# Stepwise mutation of a minibinder against NAD kinase

The target was NAD kinase from Eubacteriales, possibly a single domain of it: MRFGFVINEEKDPGYVFSKRAAEVVCSKGGSVVFDTACRGSVLEGISGVSFGSYSDCDILFSLGGDGTFLRTAHIHHDGKIPLIGVNLGTIGFLTEIHKDNFEDAVDRLLAGKYTLEKRTQLDVTLLSEDGRIKEHGVCLNDAVIARGANLHVVSLDLLIDHDHVERLSGDGVILSTATGCTAYCLAAGGPIVKPDLDIFMVTPICPHTLHKRTYIVSGDSTVEIIIERFSEPPIISLDGRPNIELAYHDRILLKKSEQDVIVAKLGYENFYQTVRQKIRARGSFYEDGEK

The starting binder had 82 residues: SIYGSFFASPGGYFDDDEDLKKFLRKHAPDLSDDEIDELVDNPTPDQFLQLKVRLVQITAALEREAKRKGIGPDDFYRYYFN

Modelled complex:
Amino acid sequence: MRFGFVINEEKDPGYVFSKRAAEVVCSKGGSVVFDTACRGSVLEGISGVSFGSYSDCDILFSLGGDGTFLRTAHIHHDGKIPLIGVNLGTIGFLTEIHKDNFEDAVDRLLAGKYTLEKRTQLDVTLLSEDGRIKEHGVCLNDAVIARGANLHVVSLDLLIDHDHVERLSGDGVILSTATGCTAYCLAAGGPIVKPDLDIFMVTPICPHTLHKRTYIVSGDSTVEIIIERFSEPPIISLDGRPNIELAYHDRILLKKSEQDVIVAKLGYENFYQTVRQKIRARGSFYEDGEK
Amino acid sequence: SIYGSFFASPGGYFDDDEDLKKFLRKHAPDLSDDEIDELVDNPTPDQFLQLKVRLVQITAALEREAKRKGIGPDDFYRYYFN
Repeated sequence: MRFGFVINEEKDPGYVFSKRAAEVVCSKGGSVVFDTACRGSVLEGISGVSFGSYSDCDILFSLGGDGTFLRTAHIHHDGKIPLIGVNLGTIGFLTEIHKDNFEDAVDRLLAGKYTLEKRTQLDVTLLSEDGRIKEHGVCLNDAVIARGANLHVVSLDLLIDHDHVERLSGDGVILSTATGCTAYCLAAGGPIVKPDLDIFMVTPICPHTLHKRTYIVSGDSTVEIIIERFSEPPIISLDGRPNIELAYHDRILLKKSEQDVIVAKLGYENFYQTVRQKIRARGSFYEDGEK
Repeated sequence: SIYGSFFASPGGYFDDDEDLKKFLRKHAPDLSDDEIDELVDNPTPDQFLQLKVRLVQITAALEREAKRKGIGPDDFYRYYFN
């Protein structure tokens, strides 16, 4: 079994964990691939390690946190190779393995003792008023449309399945997958959602309407946003990638991507347990008699 | 915090609160260390949303700088987010 390692170097200075992790894999009869940028490091001294493309890997490890996992999905995932996240720091929603259970995780993976979970992605097409494609991208979490630097609101038209639903006025809108429910959408008042559901959510950001409501739609739905009014050009951001400036009457078309992200699951983490742990770590829940 | 962890994760480039604080110290010189700590460690929902807008603004400014320096999209994250 051939494992690709995608490393957040700031979370693993000197490749201390990555070196040990590669030694564990290779000692168990696996092989490890690192990016070519890792050549000339302490990783070269390990029998069974190579440097190059991840295209022939059976599994990709992201070594970092949720951000490293998203980058791995965006840059290195081909829609076929399963991803699994190793948490090198704070508890995340996309990582499943901790440093102290990594060896057991490798044993399970080599034994075929894992399941695959599909994560729906957003396909996003940005069109100018004349129909020219300005940008195309895919999101695992969300596409965020937001006002620029000034204090003035933006005005957007929302369409779902070609029906005009409403005009949104405020700071913007978040279009999220179920996986993205724990990202920006959560802070904007969106619901907690089982991450493998085939749905999309439309959550207004600080709307000037009477109330803030999230629209939940089928993964088979099409969502369209039309840019109607602004004083400074708003932006769209796809999974936190570099912003794209929007123009008057630009159209953003959102639908289910043909390419899912495939996540390998070992059963170490329960999504709702992670949500509970993060709420408790915030300190907003305090149980009597707990020490 | 739950918001802190999501903010470190939303949009894919911060693994935790410390990465976000490092980025803000480097690219938002108008914010003091105390202001950054307040915005990151335990923001209200409104503060979290405003910080996301601020990150969008910072990133847009860095993109303009990258264009002037000839830094391509593939290198942008390595150059500015490390």

The target site included a glycine-rich segment from Gly64 to Thr68, near Asn8, Lys11 and Arg71. It also took in a largely nonpolar patch from Ala183 to Ala188 and a loop from Asp239 to Asn243. All structures and binding changes were computed, and none was measured experimentally. Each step mutated the best binder so far, termed the parent sequence, and was compared with it.

## Step 1: p.Phe14Gln + p.Asp16Trp + p.Lys52Val

Binder Phe14 grazed target Gly67, Asp16 formed a salt bridge with target Lys11, and Lys52 lay against target Tyr184. Bearing these substitutions, the binder was predicted to bind less strongly, and they were discarded. No reliable pose emerged, although removing the charge that paired with Lys11 may have contributed.

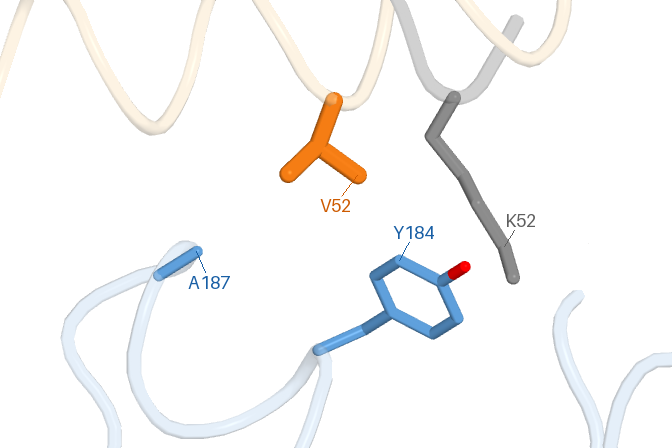
The p.Lys52Val mutation beside target Tyr184 and Ala187, with the old side chain gray, the new one orange and target residues blue. Each close-up shows one of several predicted models, with close polar atoms joined by dashes; the discussion ignores those that don't recur across predictions.

## Step 2: p.Phe6Ala + p.Gly12Met + p.Glu63Trp

Binder Phe6 contacted target Phe93, Thr182, Ala183 and Leu186, Gly12 skimmed target Arg71 and Asp239, and Glu63 met target Pro242 and Asn243. With these mutations applied, binding was expected to strengthen, and the variant became the parent sequence.

In a shifted pose, Met12 lay against target Leu70, Arg71, His74 and Arg241, and its backbone hydrogen-bonded to that of target Asp239. Trp63 rested on target Pro242, while Ala6 made only glancing contacts. The flexible methionine plausibly filled space that glycine had left empty, but its effect was not isolated.

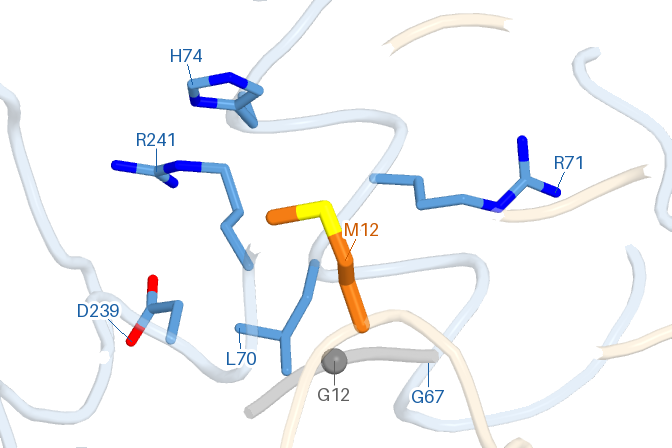
The p.Gly12Met mutation among target Leu70, Arg71, His74, Asp239 and Arg241.

## Step 3: p.Gly11Ser + p.Asp16Ser + p.Asp41Ala + p.Ala60Gly

Binder Gly11 brushed target residues including Gly240, and Asp41 just reached target Arg282. Asp16 paired with target Lys11, and Ala60 sat against target Ile235 and Asn243. The variant was predicted to bind more weakly than the parent sequence, which was retained. It could not be placed reliably, so the loss of a salt bridge and of alanine's packing remained only possible causes.

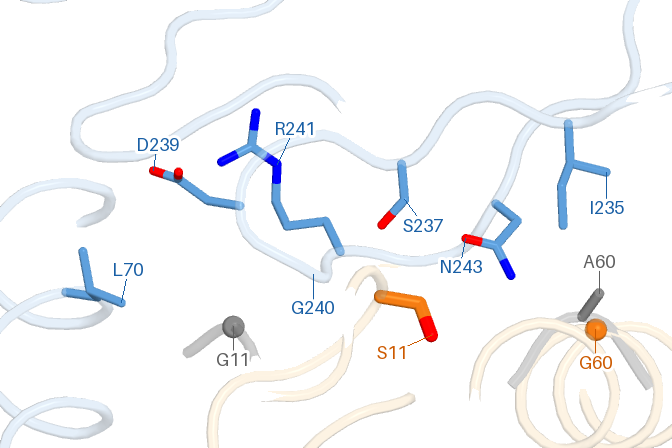
The p.Gly11Ser + p.Ala60Gly mutations, overlaid on the parent pose, near target Ile235, Gly240 and Asn243.

## Step 4: p.Val53Leu

Val53, in the binder's third helix, scarcely reached target Arg147 and Asp171. According to the model, leucine probably enhanced recognition greatly, and it was carried forward. Leu53 packed against target Asp171 and made a backbone hydrogen bond to target Tyr184, while binder Ser9 gained contact with target Ala183. Leucine's longer reach and greater helical preference may have seated this helix better.

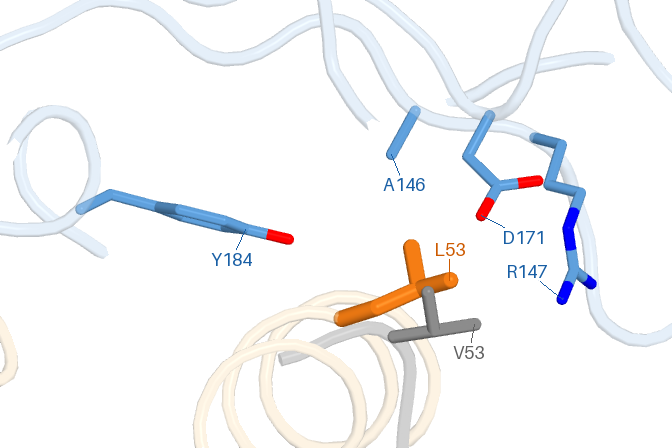
The p.Val53Leu mutation with target Arg147, Asp171 and Tyr184.

## Step 5: p.Phe7Asp + p.Tyr13Phe + p.Lys52Ile + p.Gln57Ser

Binder Phe7 contacted target Phe93, Tyr13 met target Arg241 and Pro242, and Lys52 touched target Tyr184. Gln57 hydrogen-bonded to the target backbone at Arg147 and Gly148. Carrying these mutations, the binder was predicted to bind far less strongly and was set aside.

The pose changed, with Phe13 now against target Leu70, Arg71 and His74. Ile52 still met Tyr184, but Asp7 and Ser57 had no stable partners, suggesting that two supports had been lost.

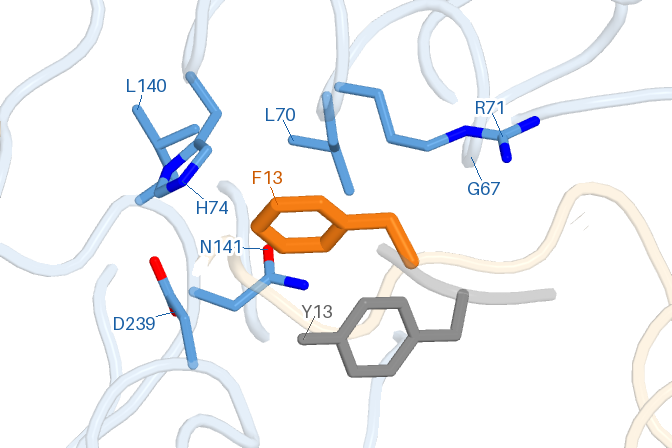
The p.Tyr13Phe mutation with target Leu70, Arg71, His74 and Asp239.

## Step 6: p.Tyr3Phe + p.Asp15Ser + p.Lys52Tyr

Binder Tyr3 grazed target Arg282, and Lys52 lay on target Tyr184. Asp15 hydrogen-bonded to target Asn8 and Thr68 and to the glycine-rich backbone. With these changes, binding was expected to weaken sharply, so the parent sequence stood. No dependable pose resulted. Glycine-rich loops often cradle anions, so removing the carboxylate was a plausible cause.

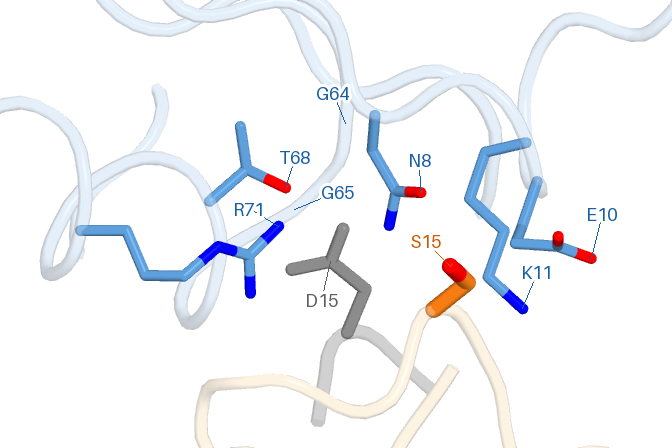
The p.Asp15Ser mutation, overlaid on the parent pose, near target Asn8, Gly65 and Thr68.

## Step 7: p.Pro73Glu

Pro73, in the binder's fourth helix, had no persistent target contact. The variant's predicted binding was on par with the parent sequence, and it was not adopted. Glu73 reached target Pro242, a contact that apparently added little.

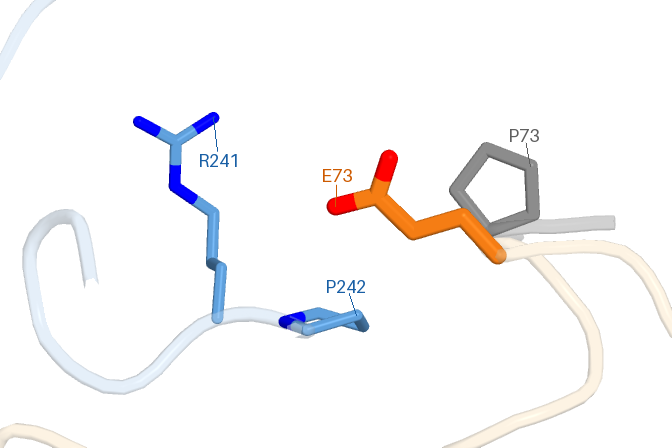
The p.Pro73Glu mutation beside target Arg241 and Pro242.

## Step 8: p.Phe14Leu + p.Pro73Glu + p.Asp75Asn + p.Tyr77Arg

Binder Phe14 shared a backbone hydrogen bond with target Gly67, and Tyr77 leaned on target Arg71, whereas Pro73 and Asp75 lacked stable partners. In the model, the combination probably enhanced recognition, and it became the parent sequence.

Glu73 now formed a salt bridge with target Arg241, and Arg77 hydrogen-bonded to target Asn8 despite lying near the like charge of Arg71. Leu14 preserved the backbone bond, and Asn75 stayed unengaged. The new polar contacts may have helped, although p.Pro73Glu alone had been neutral.

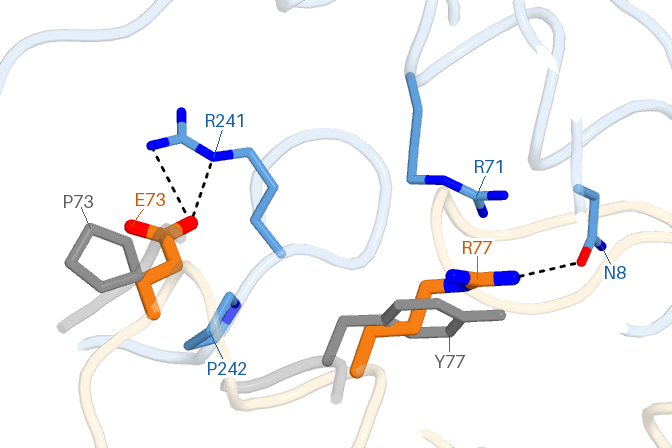
The p.Tyr77Arg + p.Pro73Glu mutations with target Asn8, Arg71, Arg241 and Pro242.

## Step 9: p.Ser9Glu + p.Gly11Trp + p.Asp19Gln

Binder Ser9 touched target Ala183, Gly11 skimmed target Gly240, and Asp19 formed a salt bridge with target Lys11. Bearing these substitutions, the binder was predicted to bind much less strongly and was dropped. Trp11 packed against Gly240, but Glu9 disengaged, the salt bridge disappeared, and binder Leu14 lost its bond to target Gly67. The bulkier residues may have distorted the binder's loop.

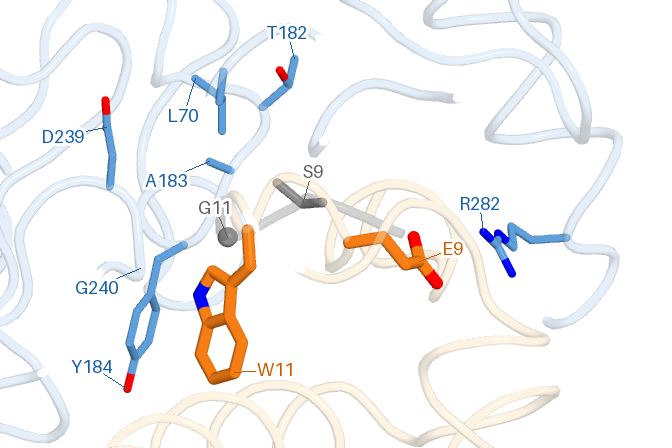
The p.Ser9Glu + p.Gly11Trp mutations with target Ala183, Asp239 and Gly240.

## Step 10: p.Ser9Thr + p.Asp15Asn + p.Asp16His

Binder Ser9 met target Ala183, Asp15 engaged the target's glycine-rich segment, and Asp16 paired with target Lys11. With these mutations, binding was expected to weaken greatly, and none was kept. The pose was uncertain, but the loss of two adjacent negative charges offered a likely explanation.

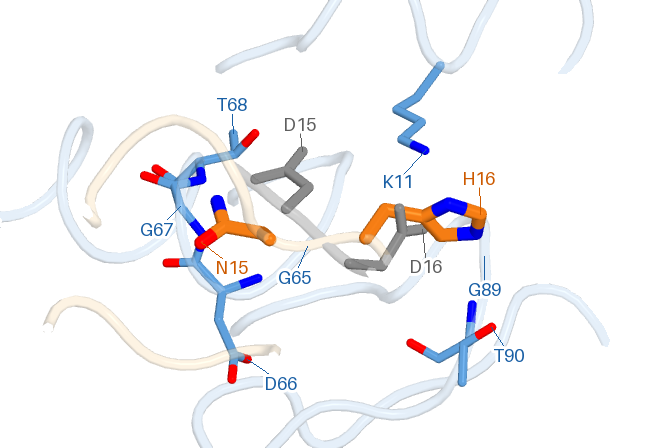
The p.Asp15Asn + p.Asp16His mutations, overlaid on the parent pose, near target Lys11, Gly65 and Thr68.

## Step 11: p.Lys22Arg

Lys22, in the binder's first helix, made no lasting target contact. The variant was predicted to bind about as well as the parent sequence, which remained in place. Arg22 was equally unengaged, consistent with a conservative exchange outside the interface.

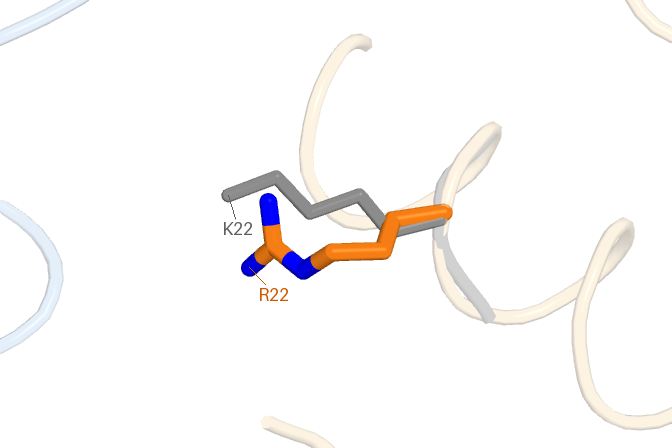
The p.Lys22Arg mutation, with no target residue near enough to show.

## Step 12: p.Phe76Ser

Phe76, in the binder's fourth helix, rested on target Pro242. Per the model, serine probably impaired recognition severely, so phenylalanine was retained. Ser76 found no stable partner, the pose shifted, and binder Ser9 and Met12 lost contact with target Ala183 and Leu70, respectively. This single mutation suggested that aromatic packing against proline steadied the wider interface.

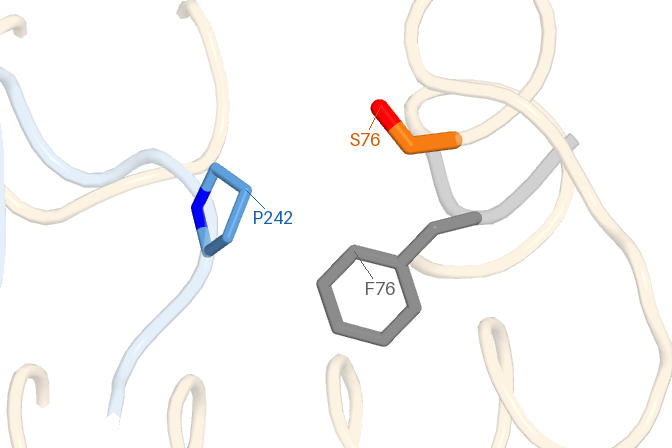
The p.Phe76Ser mutation beside target Pro242.

## Step 13: p.Ser9Tyr

The binder's loop residue Ser9 sat against target Ala183. With tyrosine there, the binder was predicted to bind less strongly, and serine was kept. Tyr9 only grazed target Ser237 and Gly240, and binder Gln57 lost its bond to target Arg147. The ring was perhaps too large for the place serine had occupied.

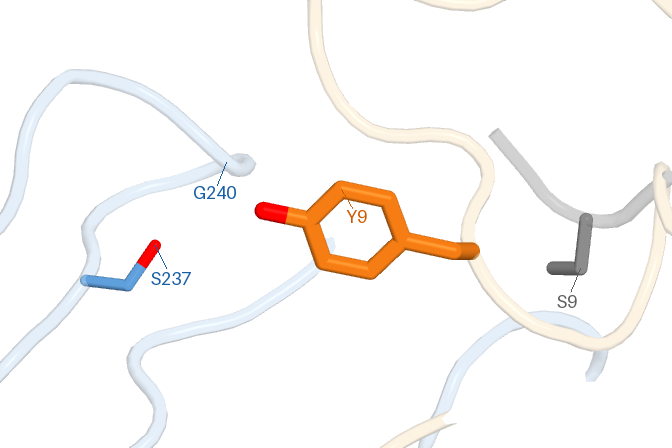
The p.Ser9Tyr mutation near target Ser237 and Gly240, with the parent overlaid on the new pose.

## Step 14: p.Ala8Asp + p.Ser9Gln + p.Gly11Gln + p.Val40Glu

Binder Ala8 and Gly11 lightly touched target Phe93 and Gly240, respectively, Ser9 met target Ala183, and Val40 had no regular partner. With these mutations applied, binding was expected to weaken, and the parent sequence stood.

Asp8 nevertheless paired with target Lys278, while Gln9 hydrogen-bonded to the target backbone at Thr182 and Ala183, and Gln11 at Gly240. Binder Leu14 again lost its bond to target Gly67, so a disturbed loop may have outweighed these additions.

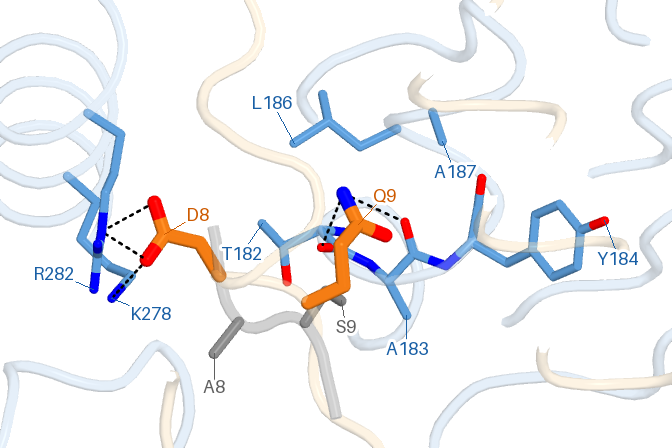
The p.Ser9Gln + p.Ala8Asp mutations with target Thr182, Ala183 and Lys278.

## Step 15: p.Ser1Tyr + p.Phe7His + p.Asp15Glu + p.Val56His

Binder Ser1 was unengaged, Phe7 brushed target Phe93 and Lys278, Asp15 occupied the target's glycine-rich segment, and Val56 packed against target Tyr184 and Ile235. The variant was predicted to bind more weakly than the parent sequence and was discarded.

Glu15 kept most of the hydrogen bonds and added a salt bridge to target Arg71, while Tyr1 reached target Phe285. However, His7 disengaged, His56 lacked the Ile235 contact, and binder Leu14 lost its backbone bond. Either the longer acid or the more polar His56 could have spoiled the fit.

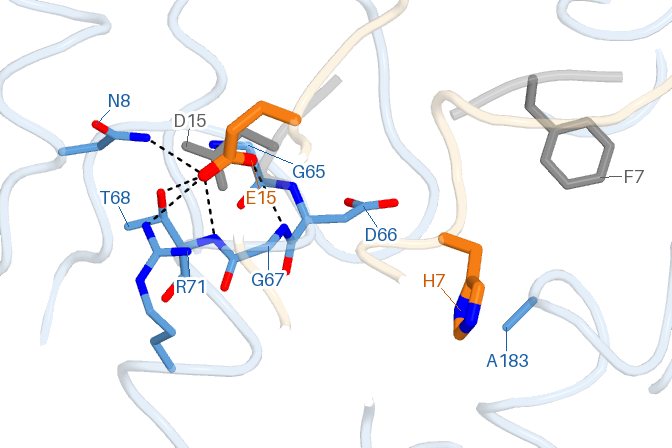
The p.Asp15Glu + p.Phe7His mutations with target Asn8, Thr68, Arg71 and Ala183.

## The resulting binder

The best design combined the mutations of steps 2, 4 and 8 and had far stronger predicted binding than the start: SIYGSAFASPGMYLDDDEDLKKFLRKHAPDLSDDEIDELVDNPTPDQFLQLKLRLVQITAALWREAKRKGIGEDNFRRYYFN

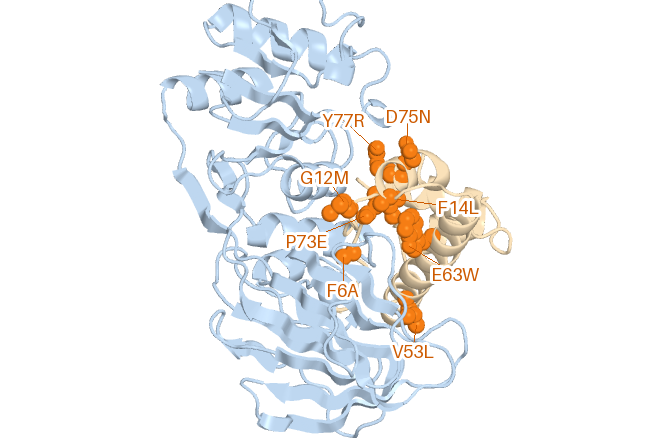
The final complex, with the target pale blue, the binder pale orange and the mutated side chains as orange spheres.

The predictions favored an acidic binder loop, with Asp15 in the target's glycine-rich segment and Asp16, joined by Asp19, beside target Lys11. They also favored nonpolar side chains, with Met12 near target Leu70, Leu49 and Val56 on the target's nonpolar patch, and Trp63 on target Pro242. Single mutations gave the clearest support to Leu53 against target Asp171 and to aromatic Phe76 on Pro242. Binder Gln57, Glu73 and Arg77 supplied polar contacts whose individual benefit was unproven.

The predictions disfavored tyrosine at binder position 9 and serine at 76. Variants that replaced binder Gly11, Asp15, Asp16 or Lys52 also fared worse, though always alongside other mutations. Preserving the loop's backbone fit against target Gly67 appeared more useful than adding side-chain contacts around it.